Nanobody mutations against an alphaproteobacterial metal-binding protein

Target sequence (possibly one domain of the protein): MAKENPPVLGERAPTEVLVCVKCLRGLEAPEDGDRPGRKLYNALIQREMPEGVTIRPMECLQNCDSGCSVAIRGGDARWTYVYGNFLEGSHPDMLAEGIALYHDTQDGLIPWRARPEHFKRNCIARIPPINGKEACTHG

Starting nanobody: EVQLVESGGGLVQPGGSLRLSCVGSGRLDSAFFMGWYRQAPGQEPEFLARILRGGFRYYADSVKGRFTISRDLAKSTVYLQMDYLKPEDTAVYYCNAILERSDEEAWGQGTQVTVSS

The site comprised a helical stretch of the target (D93 to D104), the nearby segment from I110 to A114, and loops around V8 and P50. All structures and binding outcomes here were predicted by computation, and none was measured. Numbering runs sequentially along each chain, without an antibody scheme. Each candidate was built on and compared with the reference, the best design up to that point.

1. R53I replaced a CDR2 arginine that lay close to the like-charged target R12. It was predicted to weaken binding greatly. The complex could not be modelled with confidence, leaving no contacts to explain the loss.

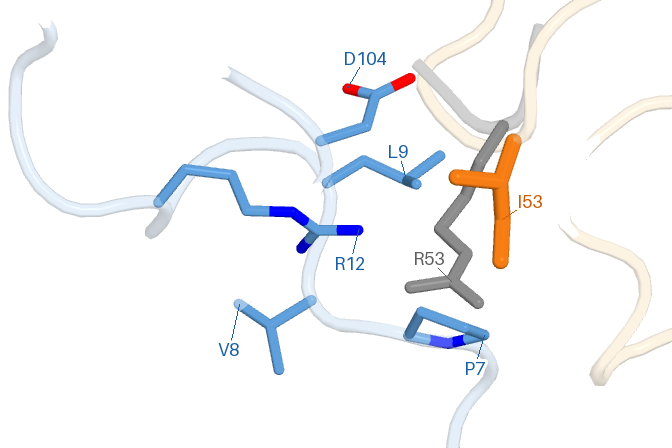
R53I near target V8, R12 and D104, with the old side chain gray, the new one orange and target residues blue. Throughout, dashed lines are the polar contacts of just the one model drawn; the text counts only contacts that most of the models share.

2. G54N added a side chain to a CDR2 glycine whose backbone hydrogen-bonded to target D104. Predicted binding weakened. The bond was gone, and the asparagine only grazed target P50, A100 and D104. Glycine probably let the backbone approach more closely.

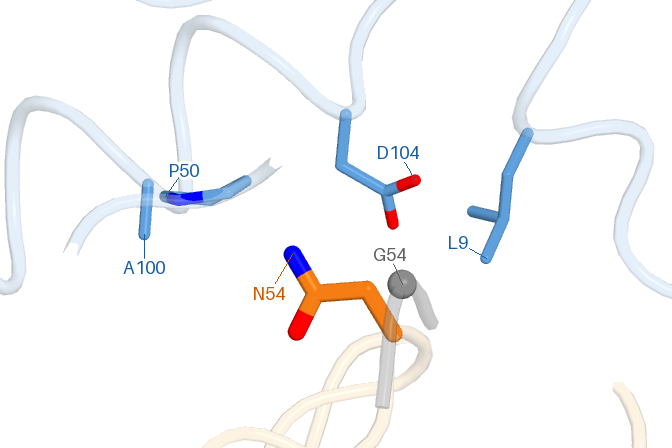
G54N near target P50, A100 and D104.

3. E100I changed a CDR3 glutamate that brushed target T105, Q106 and P111. Predicted binding stayed about the same, so the glutamate was kept. Isoleucine found no steady contact, suggesting that the acid contributed little.

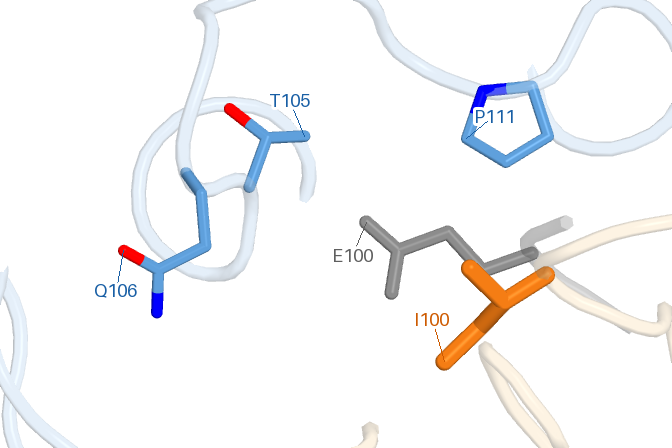
E100I near target T105, Q106 and P111.

4. E100R reversed the charge of that same lightly touching glutamate. A large weakening of binding was predicted, with no reliable placement of the nanobody. Since isoleucine was tolerated, arginine's length or positive charge was a likelier cause than loss of the acid.

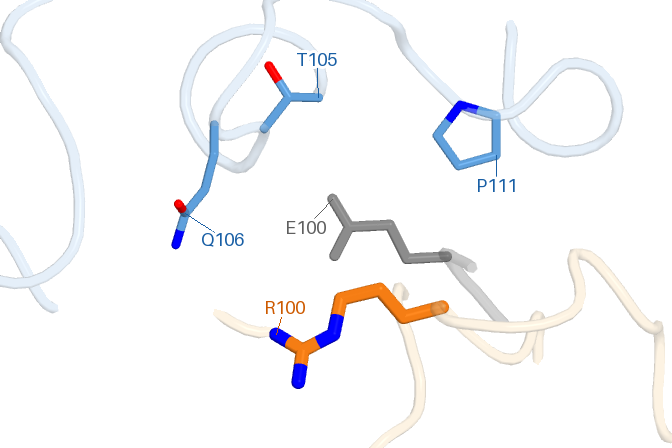
E100R near target T105, Q106 and P111.

5. Y58S shrank a CDR2 tyrosine that packed against target E97. This was predicted to strengthen binding, and the candidate became the reference. Serine hydrogen-bonded to E97, while binder F56 left target E48 and gained A96, E97 and A100. Removing the tyrosine ring may have let F56 settle against the helix.

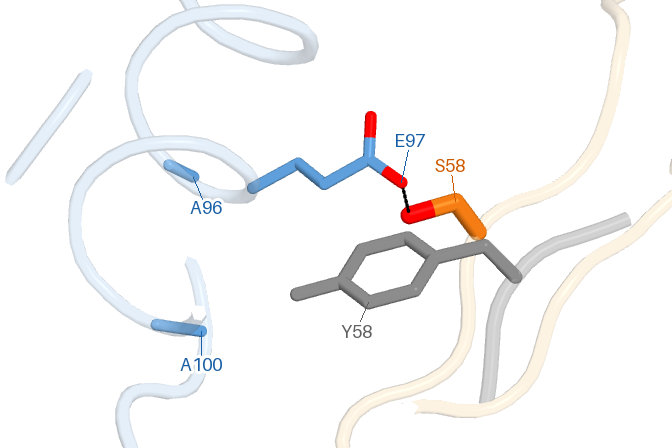
Y58S near target A96, E97 and A100.

6. F32Y and G54E were made together. F32, in CDR1, lay against target L101, D104, T105, P111 and A114, and G54 made the backbone bond to D104. The pair was predicted to weaken binding severely, and no dependable complex emerged. An acid beside D104 or a hydroxyl in a partly nonpolar patch could each have been costly, but their effects were not separated.

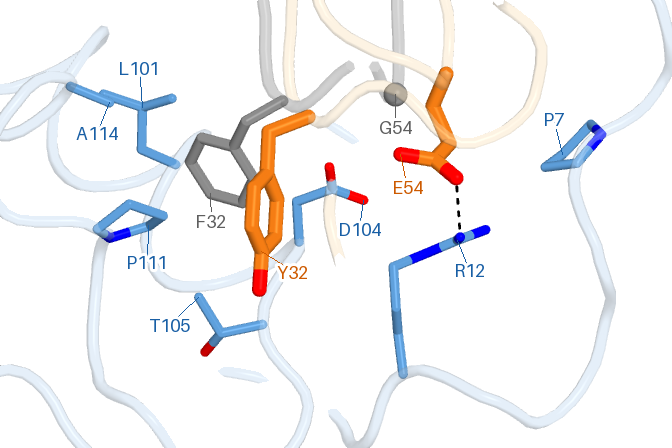
F32Y and G54E near target L101, D104, T105, P111 and A114.

7. S58K put lysine in place of the serine hydrogen-bonded to target E97. Binding was predicted to be much weaker, and the model gave no trustworthy arrangement. Although its charge complemented E97, lysine may have been too long for a position where serine had outperformed tyrosine.

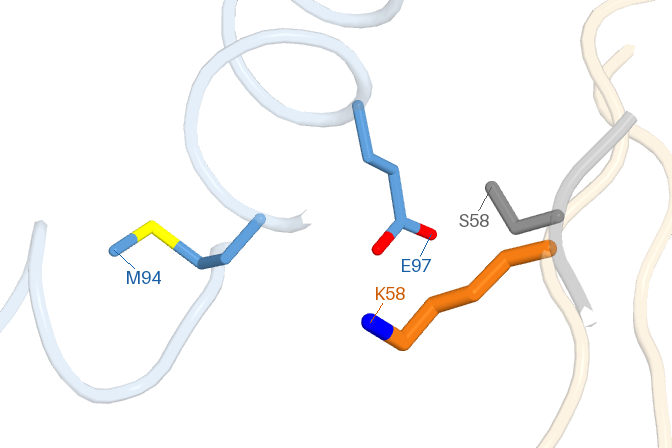
S58K near target M94 and E97.

8. R50F replaced a CDR2 arginine that packed on target E97 and formed a salt bridge with it. The mutation was predicted to weaken binding. Phenylalanine kept the packing but could not pair with the charge, and binder F56 lost target A96. A few new contacts elsewhere apparently did not make up for the bridge.

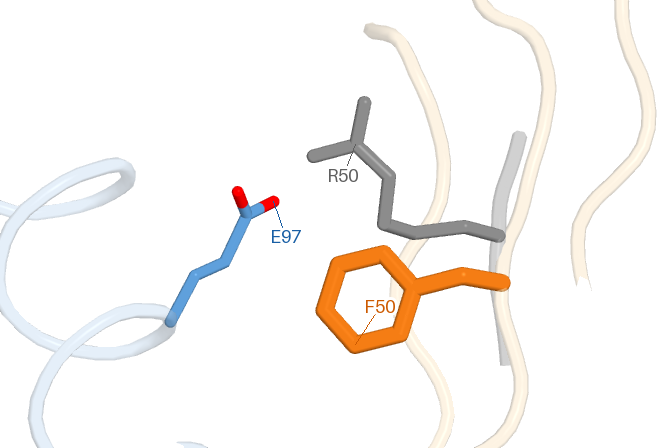
R50F beside target E97.

9. R53I and E104S were combined. In this reference, R53 hydrogen-bonded to the backbone of target D104, and the binder's E104, in CDR3, only skimmed target R113. Predicted binding strengthened, and both mutations were carried forward. I53 packed on target V8 and D104, while S104 remained marginal. Isoleucine plausibly suited the nonpolar V8, yet R53I alone had fared very poorly in candidate 1. The difference could have come from S58, S104 or both, so neither new mutation could be credited alone.

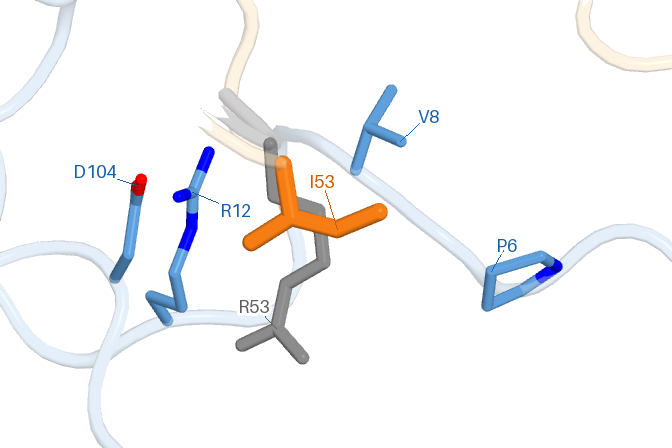
R53I near target V8, R12 and D104.

10. F33V trimmed a CDR1 phenylalanine that rested on target A114. Stronger binding was predicted, making this the new reference. Valine made only faint contact with L101 and A114, but its neighbours gained: binder R50 hydrogen-bonded to the A114 backbone, I98 packed on A114, and I53 reached target L9. The smaller side chain probably allowed a closer fit.

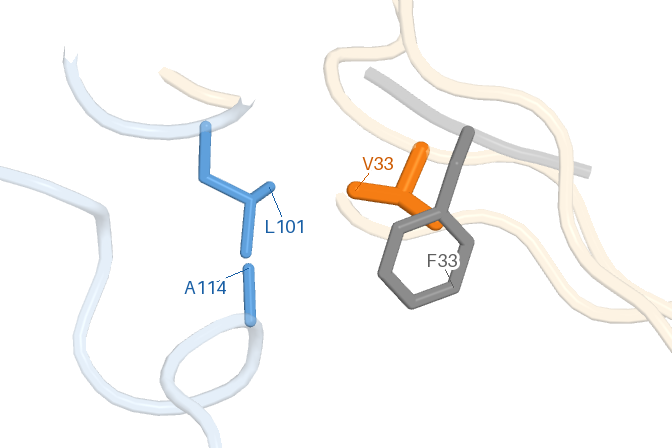
F33V near target L101 and A114.

11. L52F and E105Q were introduced together. L52, in CDR2, packed on target A100 and L101, and E105, in CDR3, packed and formed a salt bridge with target R113. Together they were predicted to weaken binding. F52 added contact with E97, Q105 hardly reached R113, and framework K64 lost its salt bridge to target D93. Either the larger ring or the missing charge could have been responsible.

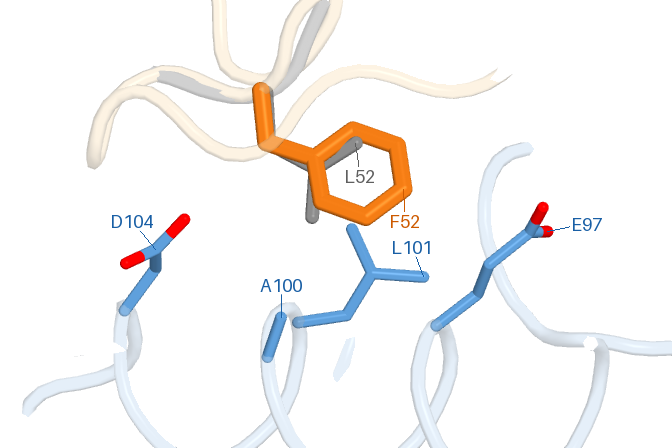
L52F near target E97, A100 and L101.

12. F32W enlarged the ring that sat on target L101, D104, T105, P111 and A114. Binding weakened in the prediction. Tryptophan lost L101 and A114, and binder R50 and I98 also lost their contacts with A114. The bulkier ring seemed to hold the nanobody off this patch.

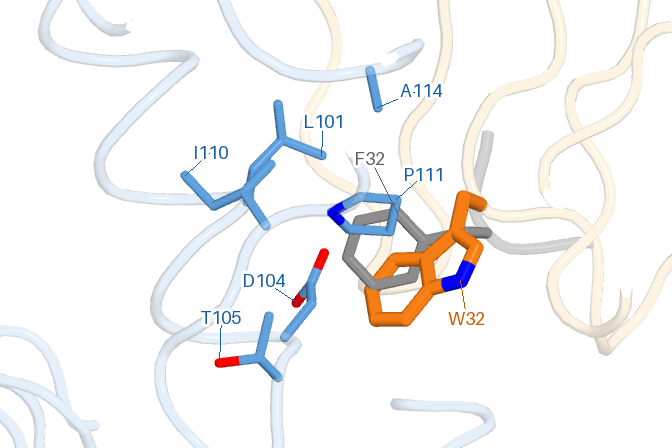
F32W near target L101, D104, T105, P111 and A114.

13. S58T added a methyl group to the serine, which by then both hydrogen-bonded to target E97 and packed against it. The prediction was for weaker binding. Threonine kept both interactions, so the contacts did not explain the result, though it fitted a preference for very little bulk here.

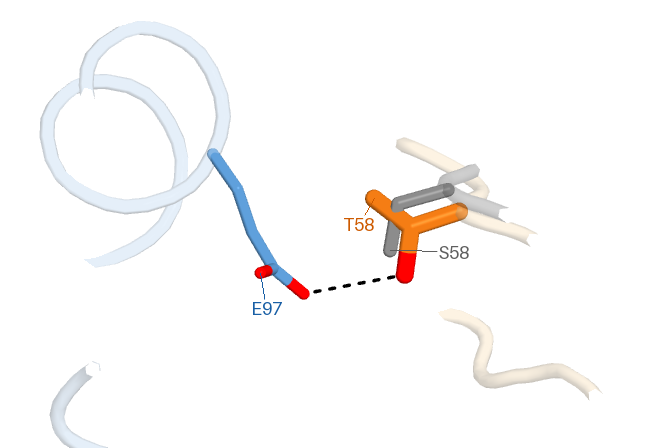
S58T beside target E97.

14. F56R exchanged the CDR2 ring lying on target P50, A96, E97 and A100 for arginine. It was predicted to weaken binding sharply. Arginine hydrogen-bonded to the backbone of target E48 but gave up P50 and A100. Binder S58 also lost its packing on E97, and K64 its bridge to D93. A flexible, charged chain was probably a poor cover for proline and alanine.

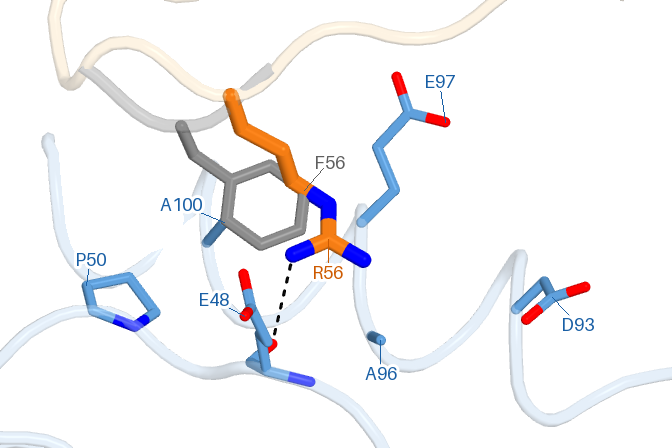
F56R near target E48, P50, A96, E97 and A100.

15. E105Q, this time alone, neutralized the glutamate that packed and paired with target R113. Predicted binding was essentially unchanged, and the reference stood. Glutamine kept the packing without the salt bridge, so that bridge appeared dispensable. This pointed to L52F, alone or in combination, as the cause of the loss in candidate 11.

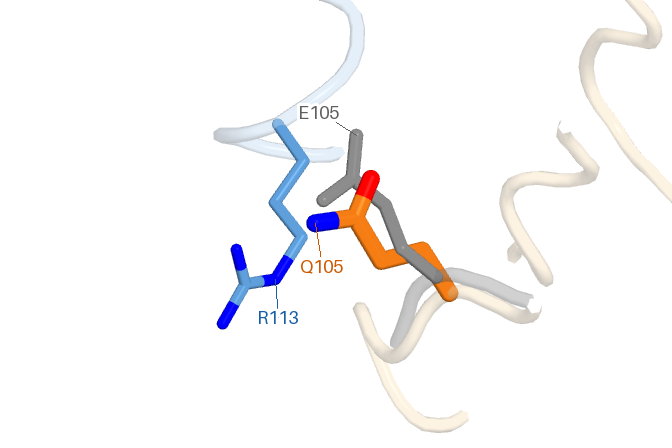
E105Q beside target R113.

16. F32L and R50K were paired. F32 covered the patch from target L101 to A114, while R50 bridged to E97 and hydrogen-bonded to the A114 backbone. The candidate was predicted to weaken binding. Lysine kept the salt bridge, but neither new residue reached A114. Binder I98 and E100 gained contacts, while I53, S58 and K64 each lost one. Losing hold of A114 may have mattered, but the effect could not be assigned to either mutation.

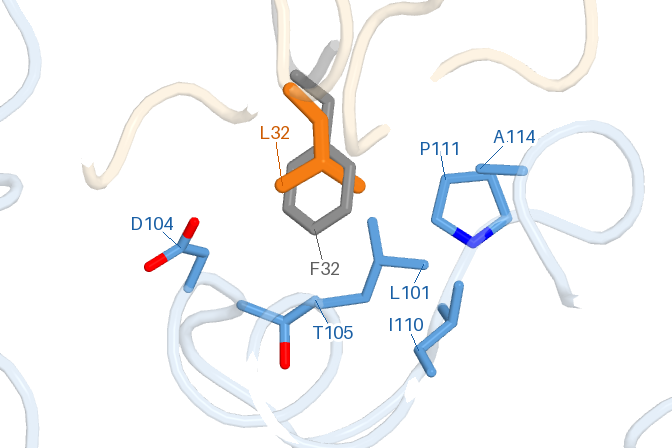
F32L near target L101, D104, T105, P111 and A114.

The best design overall was candidate 10, carrying F33V, R53I, Y58S and E104S. Its interface was modelled with confidence, and it was predicted to bind far more strongly than the starting nanobody.

Final sequence: EVQLVESGGGLVQPGGSLRLSCVGSGRLDSAFVMGWYRQAPGQEPEFLARILIGGFRSYADSVKGRFTISRDLAKSTVYLQMDYLKPEDTAVYYCNAILERSDSEAWGQGTQVTVSS

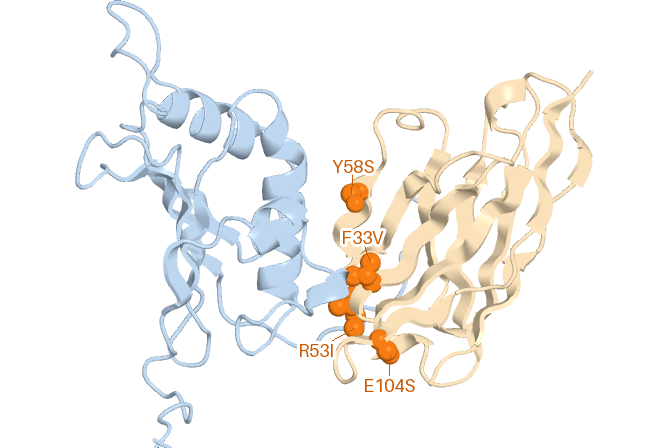
The final complex, with the target pale blue, the binder pale orange and side chains that differ from the start as orange spheres.

Against this target, the predictions favored a close nonpolar fit supported by a few polar contacts. Phenylalanine was preferred at binder position 32, over target L101, P111 and A114, and at 56, over P50, A96 and A100, with L52 packing on A100 and L101. Target E97 was best met by arginine at 50 and serine at 58, and D104 by the backbone of glycine 54. Valine at 33 appeared to leave room for neighbours to reach A114. Isoleucine at 53 covered V8 and L9, but was favored only alongside S58 and S104. In CDR3, I98 and D103, which were never varied, held the target's P111 to A114 segment, while the acids at 100 and 105 could each be replaced by a neutral residue.

The predictions argued against anything larger than serine at 58, a side chain at 54, tryptophan at 32, phenylalanine at 33, 50 and probably 52, and arginine at 56 or 100.